# Mutating a nanobody against a Halomonas fumarylacetoacetase-like protein

The target was a Halomonas protein containing a fumarylacetoacetase-like C-terminal domain. Its site consisted mostly of strands and loops, mixing hydrophobic and acidic side chains.

Target sequence, possibly a single domain of the protein: MDLTKPLDPPFSRGDVHYEAELALLVGETLTHATMDEAERGIVGIGLAMDLTLRDIQTTLKEKGHPWEIAKAFDGACPLSPFLPLSRVPNWNALAFTLEIDGEERQHGEGADMIFAIPSLVAEMSRHFTLEPGDVILTGTPSGVGELVRGSSLRLTLTGGLEINTSVVE

Starting nanobody: QVQLQESGGGLVQPGGSLRLSCAASGSISDFYFMGWYRQAPGKQRELVAAIMSNGRTTYADSVKGRFTISRDNAKNTVYLQMNSLKPEDTAVYYCTAFSLEEGRRYWGQGTQVTVSS

Residues were numbered sequentially along each chain, not by an antibody scheme. The target's strands contributed Leu25, Val43, Gly133, Asp134 and Val135 to the site, while its loops supplied Gly27, Glu28, Phe82, Pro84, Glu131 and Pro132.

All structures and binding effects were computed predictions, not measurements. Each mutant was built from, and compared with, the best design so far, called the reference. Initially this was the starting nanobody, which could not be placed reliably on the target.

## T58K and F98W

Combining T58K in CDR2 with F98W in CDR3 lowered predicted affinity. The pair added a positive charge and enlarged an aromatic ring, but neither design had a dependable pose to explain the result.

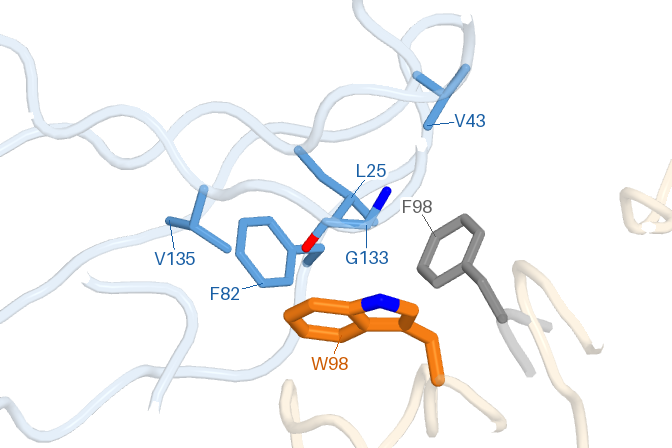
F98W is shown with the old side chain gray, the new one orange, and target residues including Leu25, Phe82 and Val135 blue. Only one of the repeated predictions is pictured each time, with dashes for its possible hydrogen bonds; the text follows the consensus of the predictions, so the two can differ.

## L100I and G103I

The CDR3 double mutant L100I/G103I ranked lower. Both mutations introduced β-branched side chains, which can restrict a loop, although the binding geometry remained uncertain.

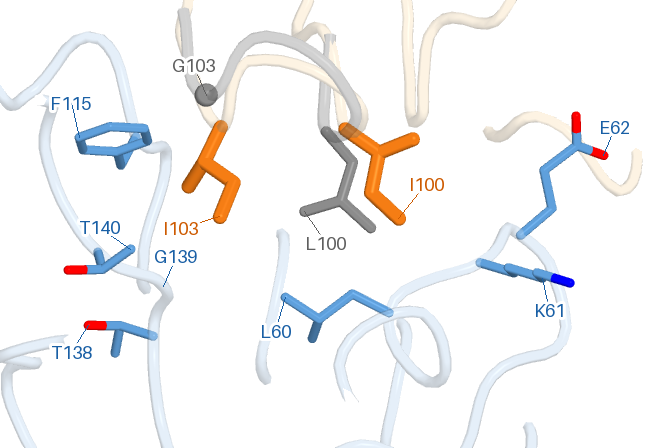
L100I and G103I appear near target Leu60, Phe115 and Thr138, with the old binder overlaid on the new pose.

## Y32L and M52L

The calculation disfavored Y32L in CDR1 together with M52L in CDR2. Leucine replaced an aromatic ring and a flexible thioether, and no trustworthy contacts indicated which mattered.

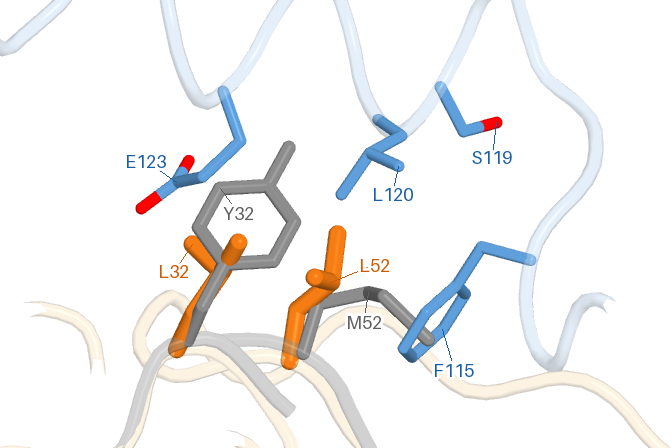
Y32L and M52L appear near target Phe115, Leu120 and Glu123, with the old binder overlaid on the new pose.

## F33N

F33N was predicted to diminish binding. It exchanged a hydrophobic CDR1 ring for a small polar amide, and the nanobody's placement stayed unresolved.

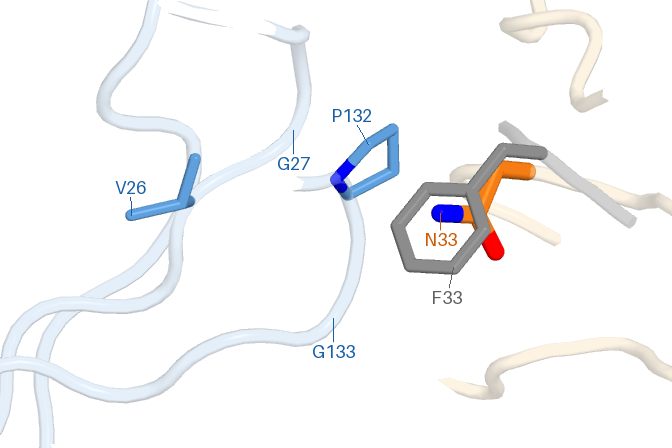
F33N is shown beside target Val26, Gly27, Pro132 and Gly133.

## T58N

Predicted affinity was lower with T58N. This CDR2 position stayed polar but lost threonine's methyl group and branching; without a reliable pose, the cause was unclear.

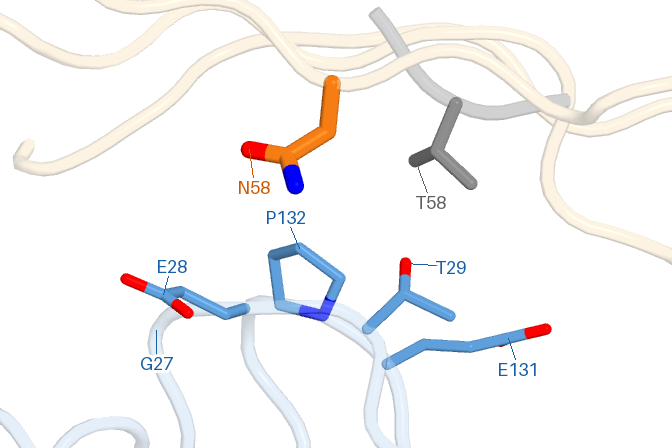
Target Glu28, Thr29, Glu131 and Pro132 are drawn around T58N.

## F98S

The F98S mutant ranked lower. Serine removed considerable nonpolar surface from CDR3, though the loss could not be tied to any particular contact.

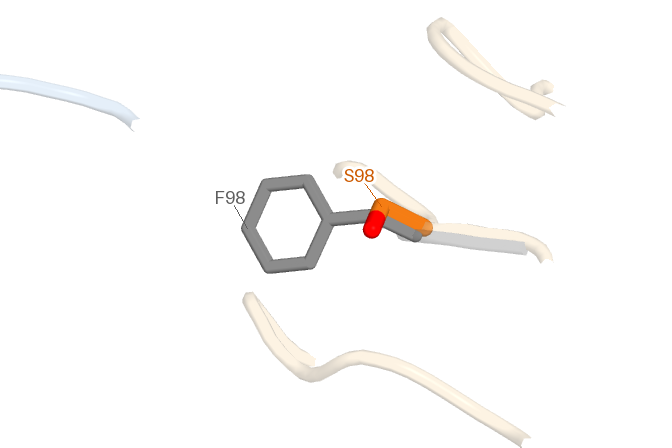
F98S is shown with the old binder overlaid on the new pose and no target residue close enough to draw.

## L100K

L100K in CDR3 was predicted to boost binding, and this mutant became the reference. The nanobody now adopted a credible pose, yet Lys100 itself made no consistent contact with the target. Its own interactions therefore did not explain the gain.

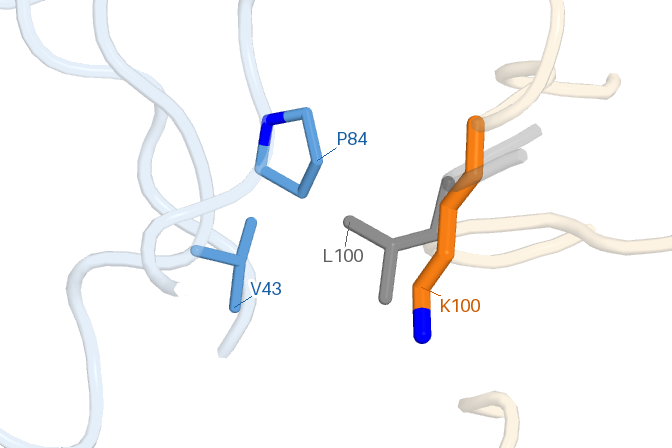
L100K is shown with target Val43 and Pro84.

## R56Y

R56Y in CDR2 ranked far lower than the Lys100 reference. Arg56 had formed a salt bridge with target Glu28, which neutral tyrosine could not reproduce, and the mutant had no reliable pose. Losing that charge pairing was a plausible cause.

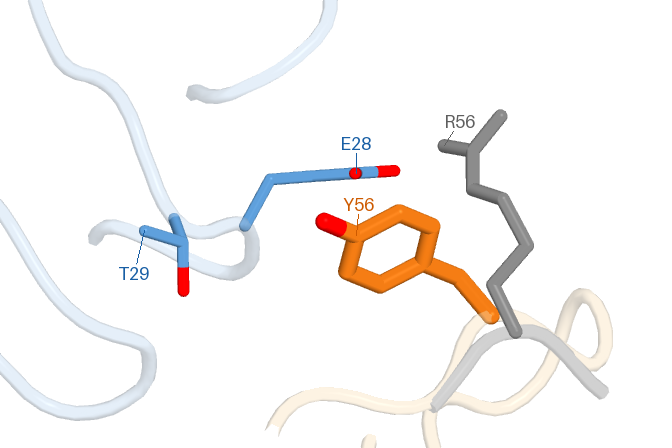
R56Y is overlaid on the reference pose beside target Glu28 and Thr29.

## G103A and R104D

The CDR3 pair G103A and R104D was strongly disfavored by the calculation. Gly103 had shared a backbone hydrogen bond with target Phe82, while Arg104 had made a salt bridge with target Asp2 and a hydrogen bond to Thr4. The mutant's placement became uncertain. Aspartate may have repelled Asp2, or alanine may have strained the loop.

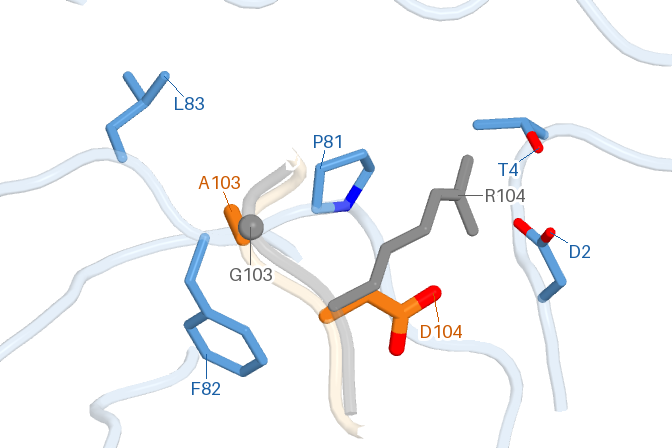
G103A and R104D are overlaid on the reference pose near target Asp2, Thr4 and Phe82.

## Y32G and F98G

Predicted affinity was far lower with Y32G and F98G. Tyr32 had rested against target Leu25, Val43 and Pro84 and hydrogen-bonded to the Phe82 backbone, while Phe98 had covered target Leu25 and Phe82. Removing both rings probably left this hydrophobic patch uncovered, and no convincing pose remained.

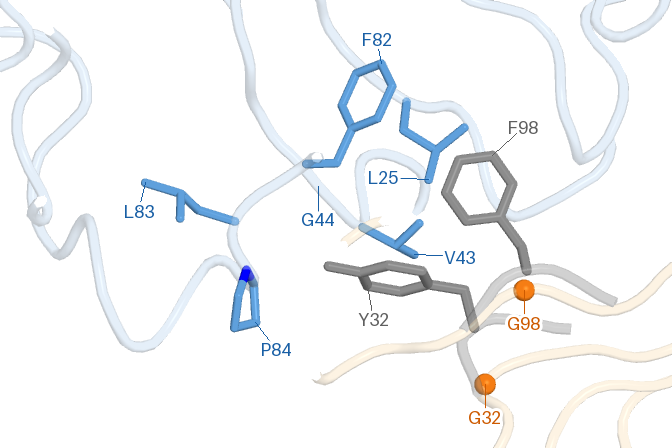
Y32G and F98G are overlaid on the reference pose near target Leu25, Val43, Phe82 and Pro84.

## R56Y and G103E

The mutant carrying R56Y and G103E ranked far lower. Without a settled pose, neither the Arg56 salt bridge to target Glu28 nor the Gly103 backbone bond to target Phe82 had an identifiable replacement. Since R56Y alone had been very costly, this revealed little about G103E.

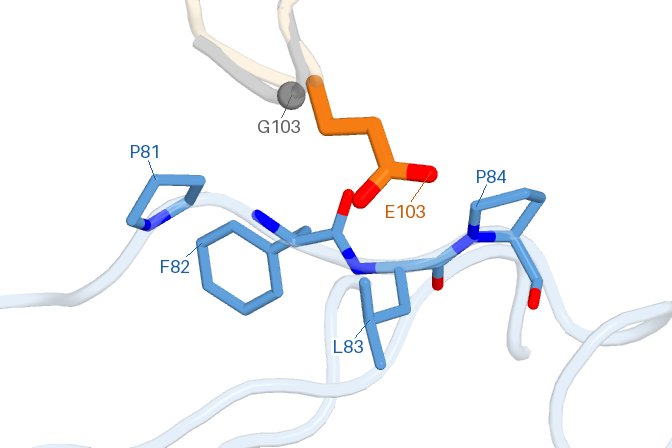
G103E is overlaid on the reference pose beside target Pro81 through Pro84.

## F33R

F33R was predicted to diminish binding sharply. Phe33 had lain against target Gly27, Pro132 and Gly133, whereas the arginine mutant could not be placed with confidence. Those residues offered no countercharge, so they probably suited a nonpolar partner better.

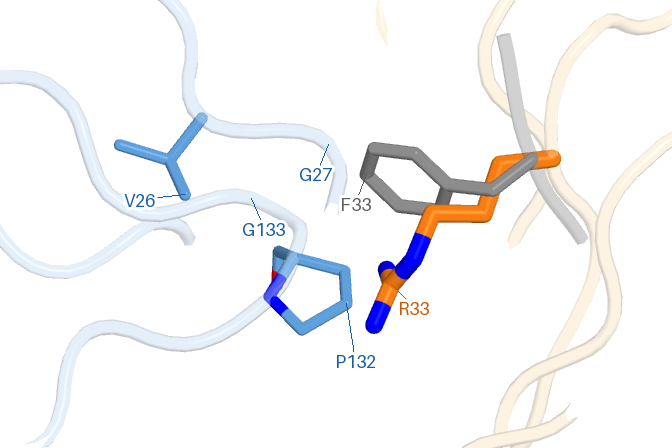
F33R is overlaid on the reference pose near target Gly27, Pro132 and Gly133.

## F33N with Lys100 present

In this background, the calculation strongly disfavored F33N. The ring that had met target Gly27, Pro132 and Gly133 was gone, as was the defined pose. With both a long cation and a short amide ranking lower, position 33 appeared to need hydrophobic character.

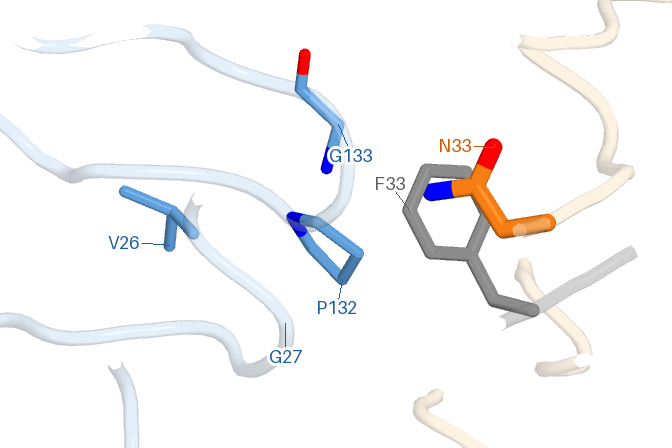
Target Val26, Gly27, Pro132 and Gly133 are drawn around F33N.

## Y32F

Y32F ranked higher and joined Lys100 in the reference. Removing the hydroxyl eliminated the hydrogen bond to the target's Phe82 backbone, but the ring kept its contacts with Leu25, Val43 and Pro84 and added packing against Gly44 and Phe82. A buried hydroxyl must give up its bonds to water, so fuller nonpolar contact may have been worth more here.

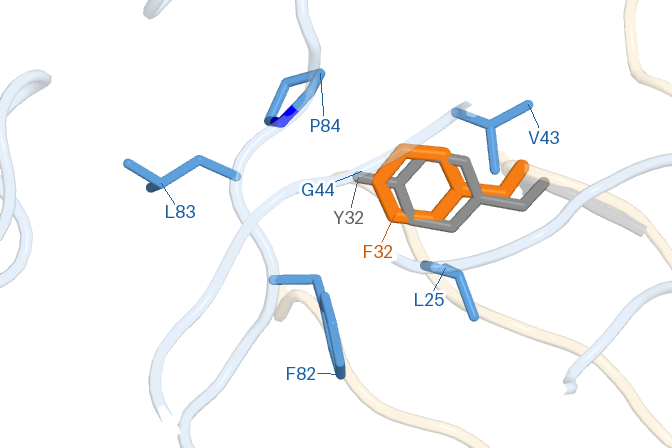
Y32F is shown among target Leu25, Val43, Gly44, Phe82 and Pro84.

## K100L with Phe32 present

The reversion K100L gave far lower predicted affinity, so lysine stayed. Lys100 had only grazed target Phe82 and Pro84, yet the leucine mutant lacked a dependable pose. Such light contacts did not account for so large a drop.

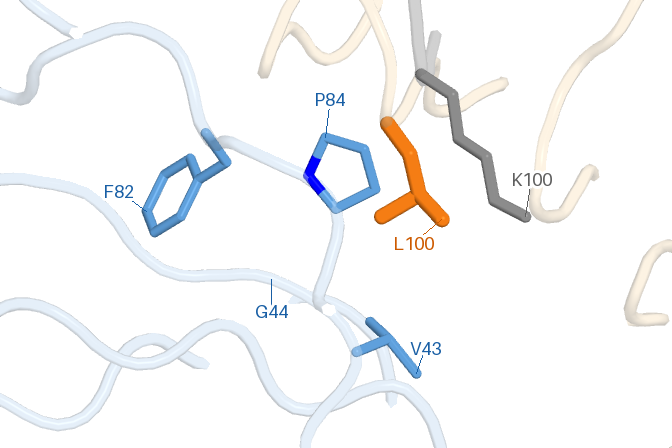
K100L is overlaid on the reference pose near target Val43, Phe82 and Pro84.

## F33I and M52L

F33I with M52L was favored by the calculation, and both were carried forward. Where Phe33 had contacted target Gly27, Pro132 and Gly133, Ile33 sat against Leu25 and Pro132. Met52 had leaned on target Gly27 and Glu28, whereas Leu52 merely brushed Gly27.

The whole pose also shifted. The nanobody's framework Tyr37 left target Ala72 to pack and hydrogen-bond with Glu131, its Phe98 reached target Val135, and its Phe32 lost target Gly44 and Pro84. The branched, still hydrophobic replacements may have allowed a better fit, though neither could be credited alone.

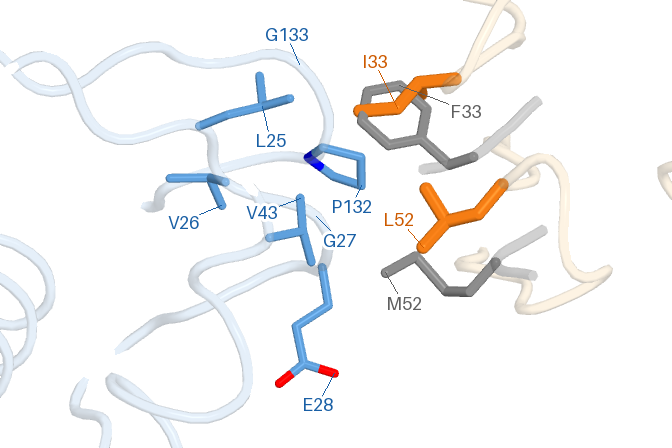
F33I and M52L are shown with target Leu25, Gly27, Glu28 and Pro132.

## K100L with Phe32, Ile33 and Leu52 present

On this reference, K100L was predicted to boost binding greatly and was kept. In the shifted pose, Lys100 had hydrogen-bonded to the backbone of target Val43, and had both packed against Phe82 and shared a backbone hydrogen bond with it. Leu100 gave up the Val43 bond, preserved the Phe82 interactions and added packing against Pro84. Nearby, the nanobody's Phe32 lost contact with target Leu25.

Leucine suited this nonpolar surface, but hydrophobicity alone could not explain the gain, because lysine had ranked higher in both earlier backgrounds. The F33I/M52L pair had probably repositioned CDR3 so that leucine became useful.

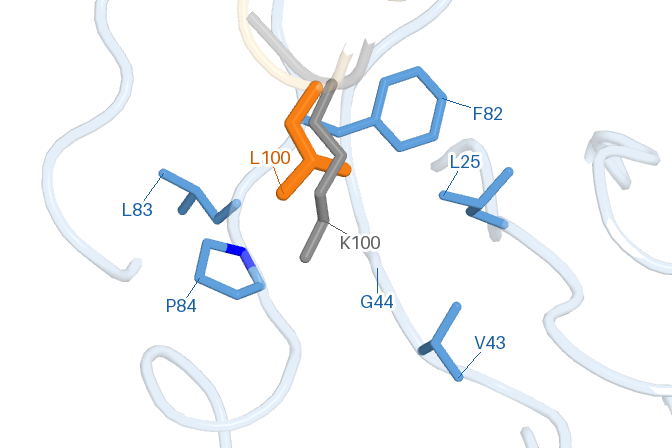
K100L is shown among target Leu25, Val43, Phe82 and Pro84.

## The design with Y32F, F33I and M52L

The best design carried Y32F, F33I and M52L, with position 100 back at its original leucine. It ranked far higher than the start, and its interface was predicted with confidence.

Final sequence: QVQLQESGGGLVQPGGSLRLSCAASGSISDFFIMGWYRQAPGKQRELVAAILSNGRTTYADSVKGRFTISRDNAKNTVYLQMNSLKPEDTAVYYCTAFSLEEGRRYWGQGTQVTVSS

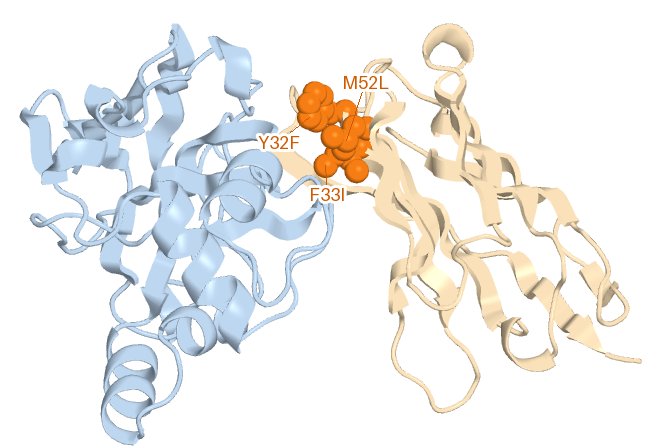
The final complex is shown with the target pale blue, the nanobody pale orange, and side chains differing from the start as orange spheres.

## What the predictions favored at this site

The predictions favored a hydrophobic center on the binder. Aromatic Phe32 met target Val43, and aromatic Phe98 covered Leu25, Phe82 and Val135. Aliphatic side chains completed it: Ile33 on target Leu25 and Pro132, Leu52 on Gly27, and Leu100 on Phe82 and Pro84, with a backbone bond to Phe82. The binder's Leu47, Ala50 and Thr58 also gathered around target Pro132.

Polar groups bordered this center. The binder's Tyr37 hydrogen-bonded to target Glu131, and its Arg56, earlier paired with Glu28, bonded to the backbone of target Arg40. Its Arg105 formed a salt bridge with target Asp134 and hydrogen bonds to the Pro132 and Gly133 backbone. Tyr37 and Arg105 were never varied, nor was the binder's Glu102, a possible liability near the like charge of target Asp2.

The changes to avoid, by these calculations, were polar or charged residues at 33, tyrosine at 56, stripping the rings from 32 and 98, and G103A combined with R104D. Position 100 depended on its surroundings: leucine was favored over lysine only once Ile33 and Leu52 had joined Phe32.